# Reading a minibinder interface, replacement by replacement

The target is a DUF3013 family protein from Globicatella.

Target sequence: MQQHNLLTYQHYLLEELYFHCEWQLSWQEDWHCIELVLQFEFENNNDIQLNLDQADETVLYECKVLFVDPQAAHFYTPNVIQRFVVDKTKGIPTGEVTAIFKYLKHKTSQAQAEWYDFIHDDSIDHFEITWQEQDYQIIKERLVQTNQYNQQALFLPIVD

Starting minibinder: MRKLTDEEWVRLIERRIRERYGSRARLIRVELGERVSGRRLAEAEVETPEGVYVVIYKSSPDGTLASGRLPLSLR

A model of the two together, with the target as the first chain:
Amino acid sequence: MQQHNLLTYQHYLLEELYFHCEWQLSWQEDWHCIELVLQFEFENNNDIQLNLDQADETVLYECKVLFVDPQAAHFYTPNVIQRFVVDKTKGIPTGEVTAIFKYLKHKTSQAQAEWYDFIHDDSIDHFEITWQEQDYQIIKERLVQTNQYNQQALFLPIVD
Amino acid sequence: MRKLTDEEWVRLIERRIRERYGSRARLIRVELGERVSGRRLAEAEVETPEGVYVVIYKSSPDGTLASGRLPLSLR
């Protein structure tokens, strides 16, 4: 099951890699889409305050990664930083999923430091979390070069 | 140099999102923070042809408009 089911393997990776942010992983059945939500709480600096109803002392930020069936209807949700096409007959290599989640672990572990720099550096006027393809490719290439890129395909949990 | 009104700051944010996301970007939601030590944060939800994004902006350090960034017609 785990070796063939993309959702199960993703859940395993989220727990194994010990992400430094909250996350929610869900199957959007009507859209054949796996949604990963990454949730951050950033400290409210005494010099700067964002007045949100639910977060007087913190700033809440959310971004998403999708794994989509290219033949299904488009799933609309705000702040998607990357989409991966998973053909229902070809799947996606286990090594690719591993590389994606290792990149996300690295990216999300840097978020607090990037927020700190944003708050304290006057030359930085905006903050957002984005997908940086070059950084991802470095991680992926390391897996390939060390013979850790597993070619076995994983599939979306589509049922008739 | 003077402090920006909320409306002036929202217009600056709208300009910045079009610079960042393209001329078809539209600000669909903004929440403005309180001013602390002359600075404030804004959370912007931006609609583009590629999707909806969330970006956080901050004002200048003293909460005023840097000269040359706001068109003269807004003064």

Every structure here is computed, and every effect on binding comes from a calculated assessment of the interface rather than a measurement.

## 1. Tyr21Phe/Ile56Val

Tyr21, in the binder's first helix, hydrogen-bonds to target Glu128. Ile56, on its third strand, rests against target Tyr61, Trp115 and Phe118 and pairs backbones with Phe127. What happens when Tyr21Phe/Ile56Val trims both side chains?

Prediction: The variant ranks far worse than the starting design, which remains the parent sequence. No reliable binding pose emerges. Phenylalanine lacks the hydroxyl that reached Glu128, a possible cause, although the two replacements are not separated here.

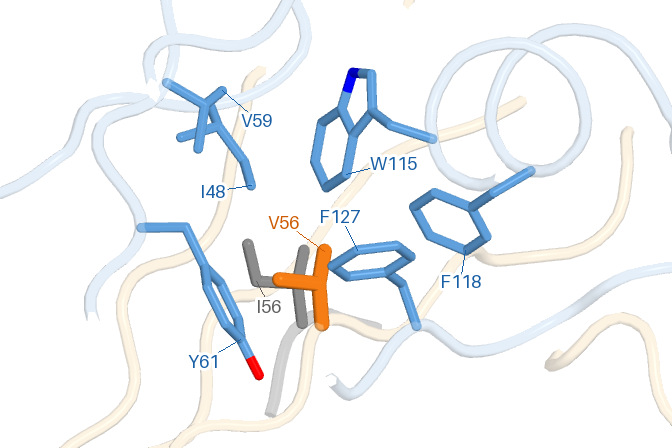
Ile56Val near target Tyr61, Trp115, Phe118 and Phe127, with the old side chain gray, the new one orange and target residues blue. Only one of the repeated predictions is pictured each time, with dashes for its possible hydrogen bonds; the description keeps to bonds found in a majority of the models.

## 2. Val36Ile/Val54Gln/Ile56Met

Binder loop residue Val36 touches target Asp47 and Gln49, while Val54, on the third strand, lies against target Tyr61 and Asn79 and bonds to both through its backbone. How does Val36Ile/Val54Gln/Ile56Met fare, enlarging both valines and offering methionine to the target's aromatic patch?

Prediction: Predicted affinity decreases sharply, and the binder cannot be placed with confidence. Glutamine and methionine are more flexible than the beta-branched residues they replace, so they may support the contacting strand less well.

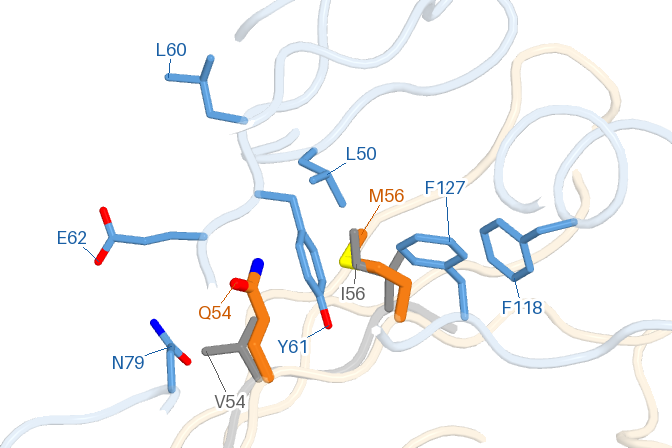
Ile56Met and Val54Gln beside target Tyr61, Asn79, Phe118 and Phe127.

## 3. Arg16Lys/Arg39Lys/Tyr57Arg

The binder's helical Arg16 forms a salt bridge with target Asp125. Its loop residue Arg39 pairs with target Asp122 and bonds to the Ile119 backbone, and its strand residue Tyr57 leans on target His126. What follows from Arg16Lys/Arg39Lys/Tyr57Arg, which keeps two positive charges and adds another?

Prediction: A large predicted loss follows, with no dependable model of the complex. Positive charge alone seems insufficient on this acidic surface; arginine's bonding geometry at position 39 may also matter.

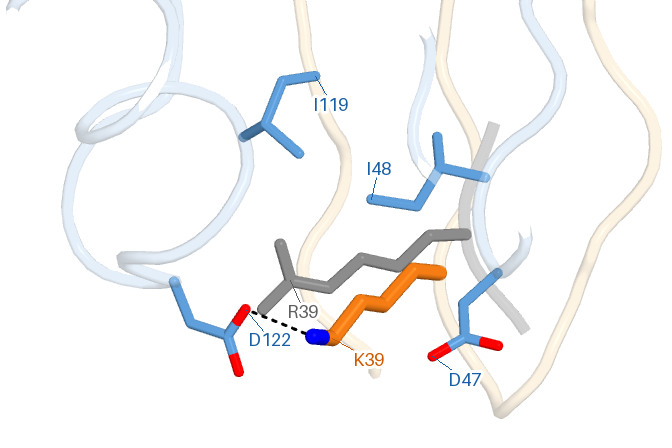
Arg39Lys with target Asp47, Ile48, Ile119 and Asp122.

## 4. Ser37Asn/Tyr53Lys

Ser37, in a binder loop, hydrogen-bonds to target Asp47. Tyr53, on the third strand, only grazes target Asn79 and Val80. What does Ser37Asn/Tyr53Lys do?

Prediction: It ranks far better, and both replacements enter the parent sequence. Lys53 hydrogen-bonds to the backbone of target Val80. Asn37 gives up Asp47 and just brushes target Asn46, while binder Arg20 loses its packing against target Glu128 but keeps the salt bridge. Lysine's long, flexible chain can deliver a donor to a backbone carbonyl, a plausible source of the gain, though neither replacement is tested alone.

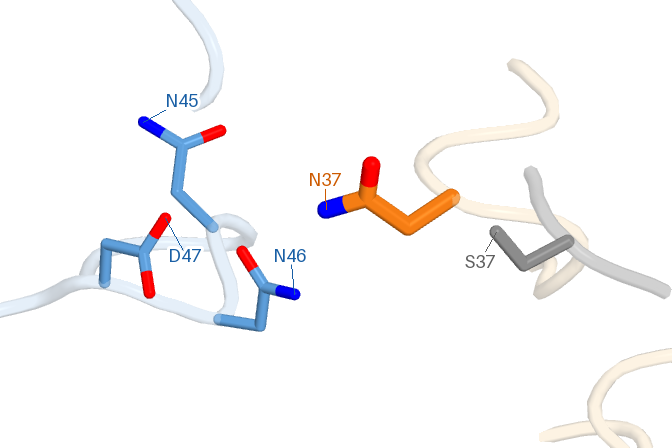
Ser37Asn beside target Asn45, Asn46 and Asp47.

## 5. Arg16Glu/Leu41Ile

Leu41, on the binder's second strand, now nestles against target Asn44, Trp115, Phe118 and Ile119. What if Arg16Glu/Leu41Ile moves its branch point and reverses the charge facing target Asp125?

Prediction: The variant underperforms badly in silico. Glu16 sits near the like-charged Asp125, Ile41 only skims target Asn44, Val59 and Ile119, and binder Arg20 loses its salt bridge to target Glu128. Repulsion and looser packing probably both contribute, since isomers need not fill the same space.

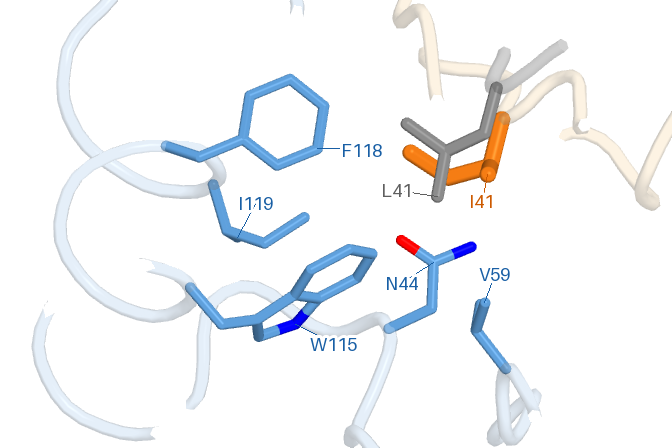
Leu41Ile among target Asn44, Val59, Trp115, Phe118 and Ile119.

## 6. Glu45Gly/Lys53Gly

On the binder's second strand, Glu45 scarcely reaches target Pro78; on its third, Lys53 holds the target's Val80 backbone. How does the design respond when Glu45Gly/Lys53Gly removes both side chains?

Prediction: It ranks far worse, and no convincing pose is found. Glycine cannot make lysine's side-chain bond, and its backbone freedom may also loosen the binder's sheet.

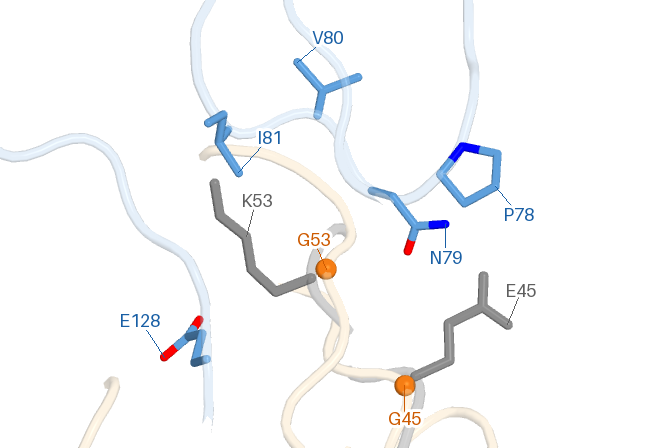
Lys53Gly and Glu45Gly near target Pro78, Asn79 and Val80.

## 7. Lys53Tyr/Ile56Val/Lys58Arg

Lys58, on the binder's third strand, donates hydrogen bonds to the backbones of target Phe118, Asp121 and Ile124. Lys53Tyr/Ile56Val/Lys58Arg puts arginine there, restores tyrosine opposite target Val80 and shortens the side chain on the aromatic patch. Where does it rank?

Prediction: It ranks much worse than the parent sequence, with its placement left uncertain. A ring of carbonyls suited to lysine's compact ammonium group may not accept a broad, flat guanidinium, but losing Lys53 could also explain the result.

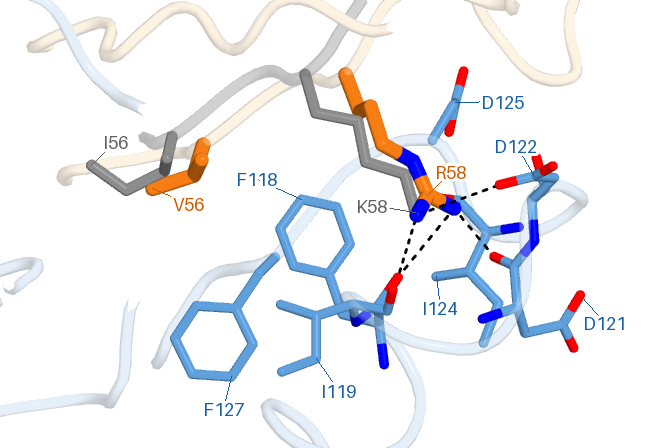
Lys58Arg and Ile56Val with target Phe118, Asp121, Ile124 and Phe127.

## 8. Arg16Glu/Lys53Tyr/Val55Leu

Binder strand residue Val55 sits against target His126 and Glu128. What comes of Arg16Glu/Lys53Tyr/Val55Leu, which lengthens it while changing the partners of target Asp125 and Val80?

Prediction: The predicted loss is large, and there is no trustworthy pose to inspect. Two favorable polar contacts are presumably gone, so little can be concluded about leucine itself.

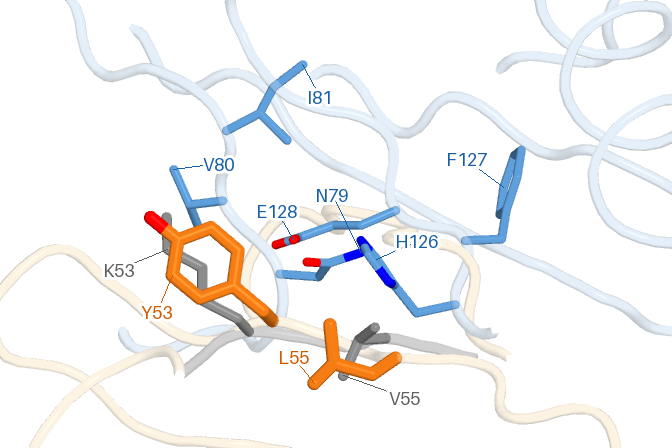
Lys53Tyr and Val55Leu, laid onto the earlier design's pose, near target Val80, His126 and Glu128.

## 9. Arg20His/Ile56Val

From the binder's helix, Arg20 packs against and hydrogen-bonds to target His126, and bridges to Glu128. Binder Ile56 contacts target Tyr61, Trp115, Phe118 and Phe127. What does shortening both through Arg20His/Ile56Val do?

Prediction: Predicted affinity is about unchanged, and the parent sequence stays. His20 keeps only the packing against His126. Val56 loses its packing against Phe127 but retains that backbone bond and the other aromatic contacts. Arg20's salt bridge thus appears dispensable, and valine may not be the main problem in variants 1 and 7.

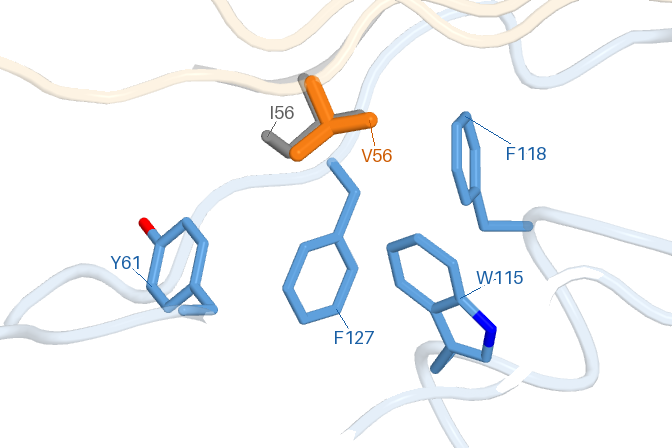
Ile56Val facing target Tyr61, Trp115, Phe118 and Phe127.

## 10. Arg20Glu/Val52Thr

Val52, on the binder's third strand, touches target Pro78 and pairs backbones with Asn79. What happens when Arg20Glu/Val52Thr gives it a hydroxyl and makes the helical partner of target His126 and Glu128 acidic?

Prediction: This variant ranks far worse. Thr52 preserves valine's contacts and adds a hydrogen bond to target Tyr76, but Glu20 lies close to Glu128. Repulsion there likely outweighs the new bond.

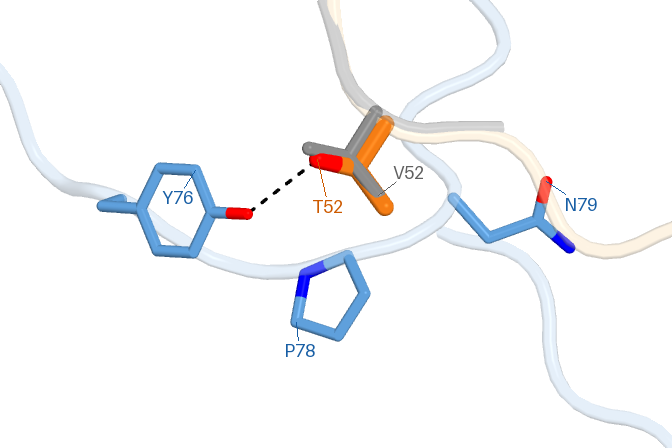
Val52Thr beside target Tyr76, Pro78 and Asn79.

## 11. Arg16Lys/Glu50Leu/Tyr57Glu

Binder Arg16 pairs with target Asp125, loop residue Glu50 lightly touches target Arg83, and Tyr57 lies on target His126. How does Arg16Lys/Glu50Leu/Tyr57Glu compare with the parent sequence?

Prediction: The two rank about level, and the replacements are not kept. Lys16 maintains the salt bridge and Leu50 remains peripheral. Glu57 still packs against His126 and adds a hydrogen bond to it, perhaps offsetting its own closeness to Asp125. Either basic residue seems to serve at position 16.

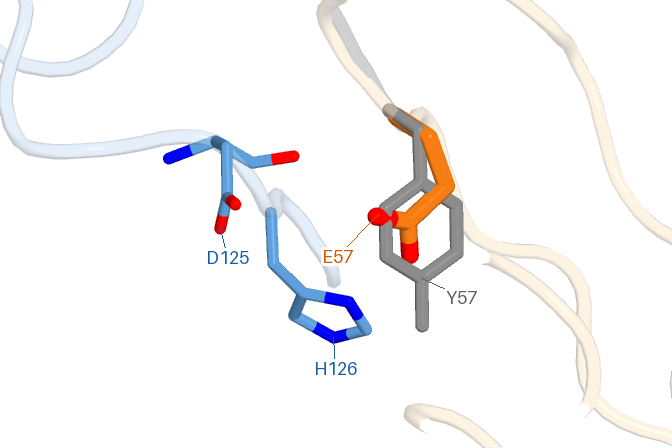
Tyr57Glu next to target Asp125 and His126.

## 12. Arg39Lys/Lys53Tyr/Arg69Ile

Binder Arg39 engages target Ile119 and Asp122, Lys53 bonds to target Val80, and loop residue Arg69 has no lasting partner on the target. What is the effect of Arg39Lys/Lys53Tyr/Arg69Ile?

Prediction: Predicted affinity decreases steeply. Lys39 keeps the salt bridge and touches target Ile48, but the bonds to Ile119 and Val80 vanish, and Ile69 stays uninvolved. Binder Val36 and Asn37 pick up contacts around target Asp47, while binder Leu41 leaves target Asn44, Trp115 and Ile119. The new loop contacts apparently cannot repay these losses.

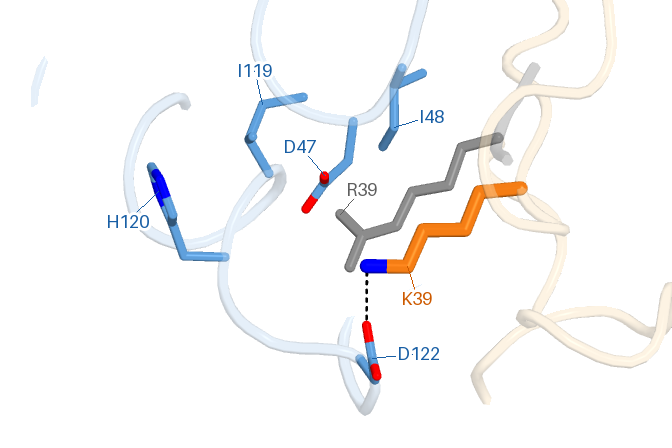
Arg39Lys near target Ile48, Ile119 and Asp122.

## 13. Lys53Tyr/Ile56Phe

Binder Ile56 faces a cluster of target rings, and Lys53 reaches the backbone of target Val80. What if Lys53Tyr/Ile56Phe makes both positions aromatic?

Prediction: The design underperforms by a wide margin in silico. Phe56 adds contacts with target Leu50 and Val59, while Tyr53 makes only glancing ones. The pose shifts: binder Asn37 bonds to target Asp47, and binder Leu41 trades target Asn44, Trp115 and Ile119 for Ile48 and Leu50. Leu41 loses the same partners in variant 12, so the shared Lys53Tyr may matter as much as phenylalanine's bulk.

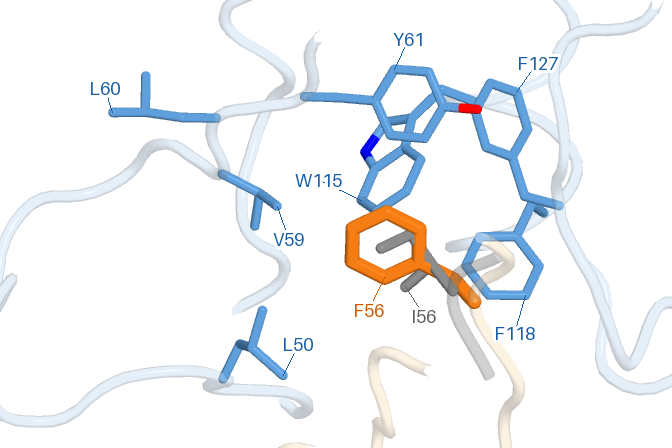
Ile56Phe among target Leu50, Val59, Tyr61, Trp115, Phe118 and Phe127.

## 14. Arg39Ser/Lys53Met

Binder Arg39 and Lys53 both donate hydrogen bonds to the target's backbone, and Arg39 also pairs with target Asp122. How do the neutral side chains of Arg39Ser/Lys53Met fare?

Prediction: They bring a large predicted loss. Ser39 has no stable contact and Met53 merely brushes target Asn79 and Val80, although binder Glu50 gains a backbone bond to target Arg83. Serine is probably too short, while methionine has roughly lysine's reach without its donor group.

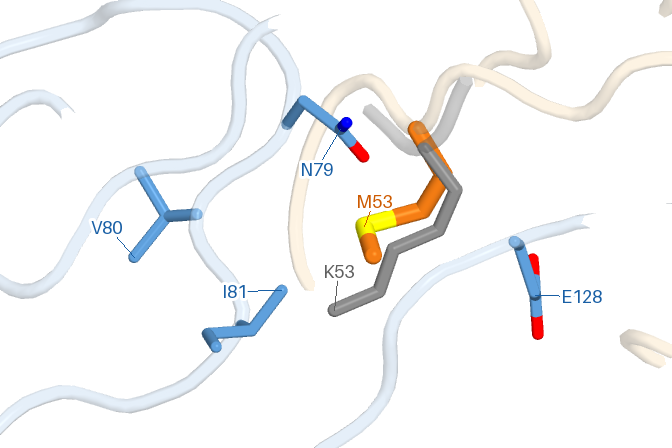
Lys53Met with target Asn79, Val80, Ile81 and Glu128.

## 15. Val52Ile/Val55Phe

Along the binder's third strand, Val52 meets target Pro78 and Val55 meets target His126 and Glu128. What does the added hydrophobic bulk of Val52Ile/Val55Phe do?

Prediction: The variant ranks far worse and yields no well-defined complex. Both positions lie at or beside backbone pairings with the target, where larger side chains may prevent a close approach.

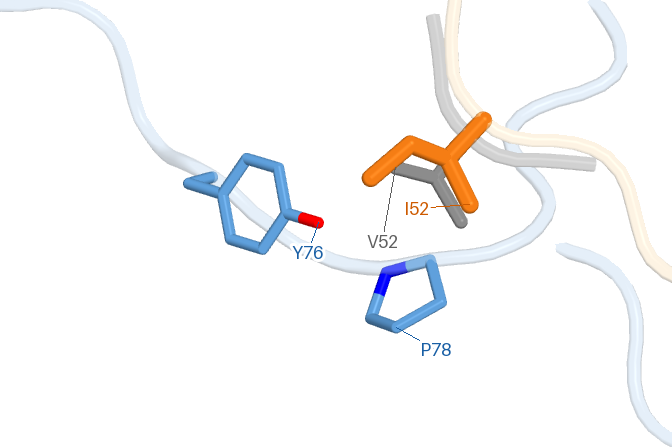
Val52Ile beside target Tyr76 and Pro78.

## 16. Arg20Glu/Asn37Ser

Binder Arg20 contacts target His126 and Glu128, whereas Asn37 hardly reaches target Asn46. Where does Arg20Glu/Asn37Ser land, combining a charge reversal with the original serine?

Prediction: It ranks worse. Glu20 still rests on His126 but makes neither of arginine's polar bonds, and Ser37 finds no steady partner. Histidine loses those same bonds without evident cost in variant 9, so negative charge is the likelier problem at position 20, though serine may contribute.

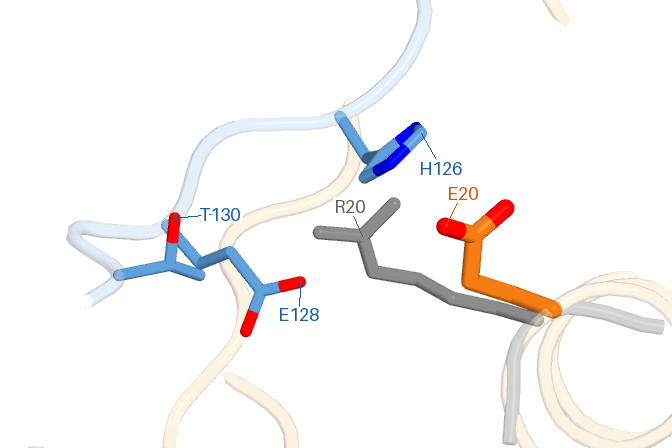
Arg20Glu near target His126, Glu128 and Thr130.

## 17. Glu34Lys/Arg39His/Val55Tyr

Binder loop residue Glu34 is in faint contact with target Asn44 and Glu57. Glu34Lys/Arg39His/Val55Tyr reverses its charge, shortens the partner of target Asp122 and sets a ring by target His126 and Glu128. What is the result?

Prediction: Predicted affinity decreases greatly, and the binding pose is unresolved. The cause cannot be assigned, but the result fits the other losses among variants that replace Arg39 or enlarge Val55.

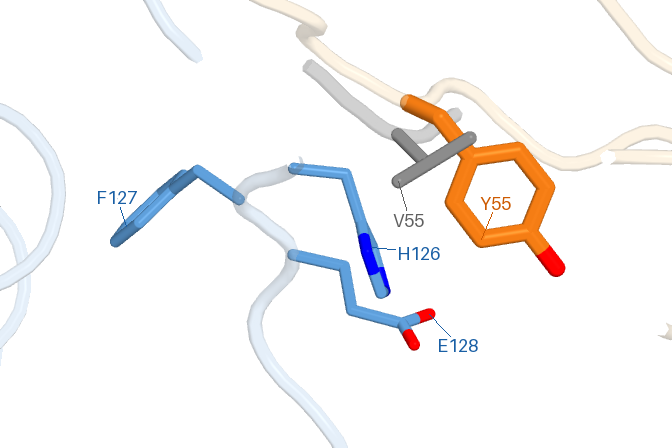
Val55Tyr alongside target His126, Phe127 and Glu128.

## 18. Tyr21Lys/Glu43Arg/Ser73Glu

The binder's helical Tyr21 packs against and hydrogen-bonds to target Glu128. Its second-strand Glu43 and loop residue Ser73 make no consistent target contact. How does Tyr21Lys/Glu43Arg/Ser73Glu perform?

Prediction: It outperforms the parent sequence in silico, and all three replacements are kept. Lys21 forms a salt bridge with Glu128, Arg43 grazes target Leu60, and Glu73 remains unengaged. Binder Glu50 also gains a backbone bond to target Arg83. The new charge pair is a plausible explanation, though this variant does not isolate it.

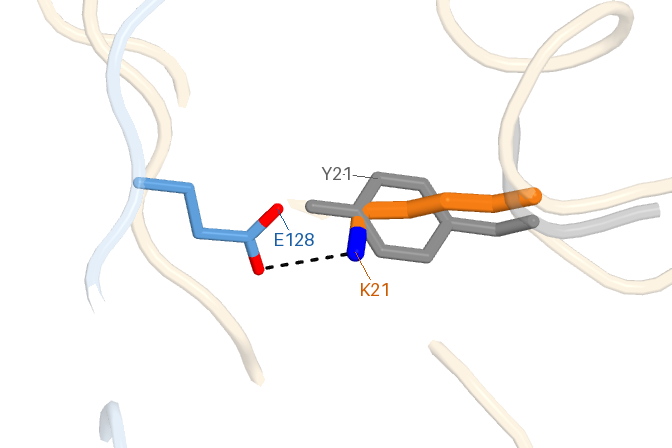
Tyr21Lys opposite target Glu128.

## What the target wants from a binder

The best design carries Tyr21Lys/Ser37Asn/Glu43Arg/Tyr53Lys/Ser73Glu. It ranks far better than the start, and its interface is predicted with confidence.

Final sequence: MRKLTDEEWVRLIERRIRERKGSRARLIRVELGERVNGRRLARAEVETPEGVKVVIYKSSPDGTLASGRLPLELR

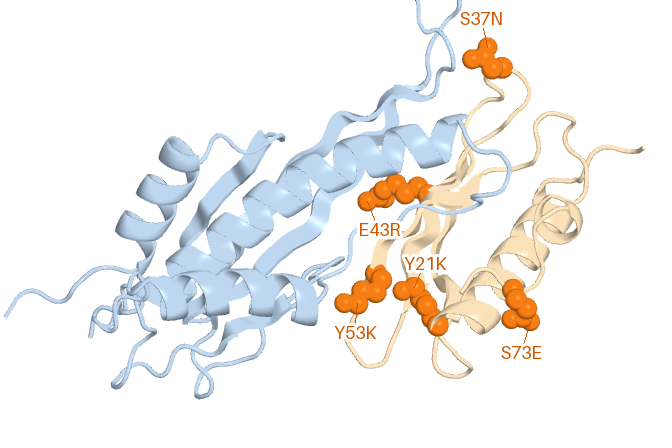
The final complex, with the target pale blue, the binder pale orange and side chains that differ from the start as orange spheres.

The predictions favor a binder whose third strand pairs backbones with target Asn79, Asp125 and Phe127. Compact, beta-branched side chains suit binder positions 52, 54, 55 and 56, with isoleucine or valine at 56 joining Leu41 on the target's aromatic patch.

Around that core, they favor long basic side chains. Binder Arg39, Lys53 and Lys58 donate hydrogen bonds to the target's backbone, and every variant that replaces one ranks far worse, although always alongside other replacements. On the binder's helix, arginine or lysine at 16 complements target Asp125, lysine at 21 complements target Glu128, and position 20 accepts arginine or histidine. Positions 50 and 57 appear more tolerant.

The predictions argue against acidic residues at binder positions 16 and 20, extra bulk at 55, glycine in the strands, and new contacts gained at the expense of hydrogen bonds to the target's backbone.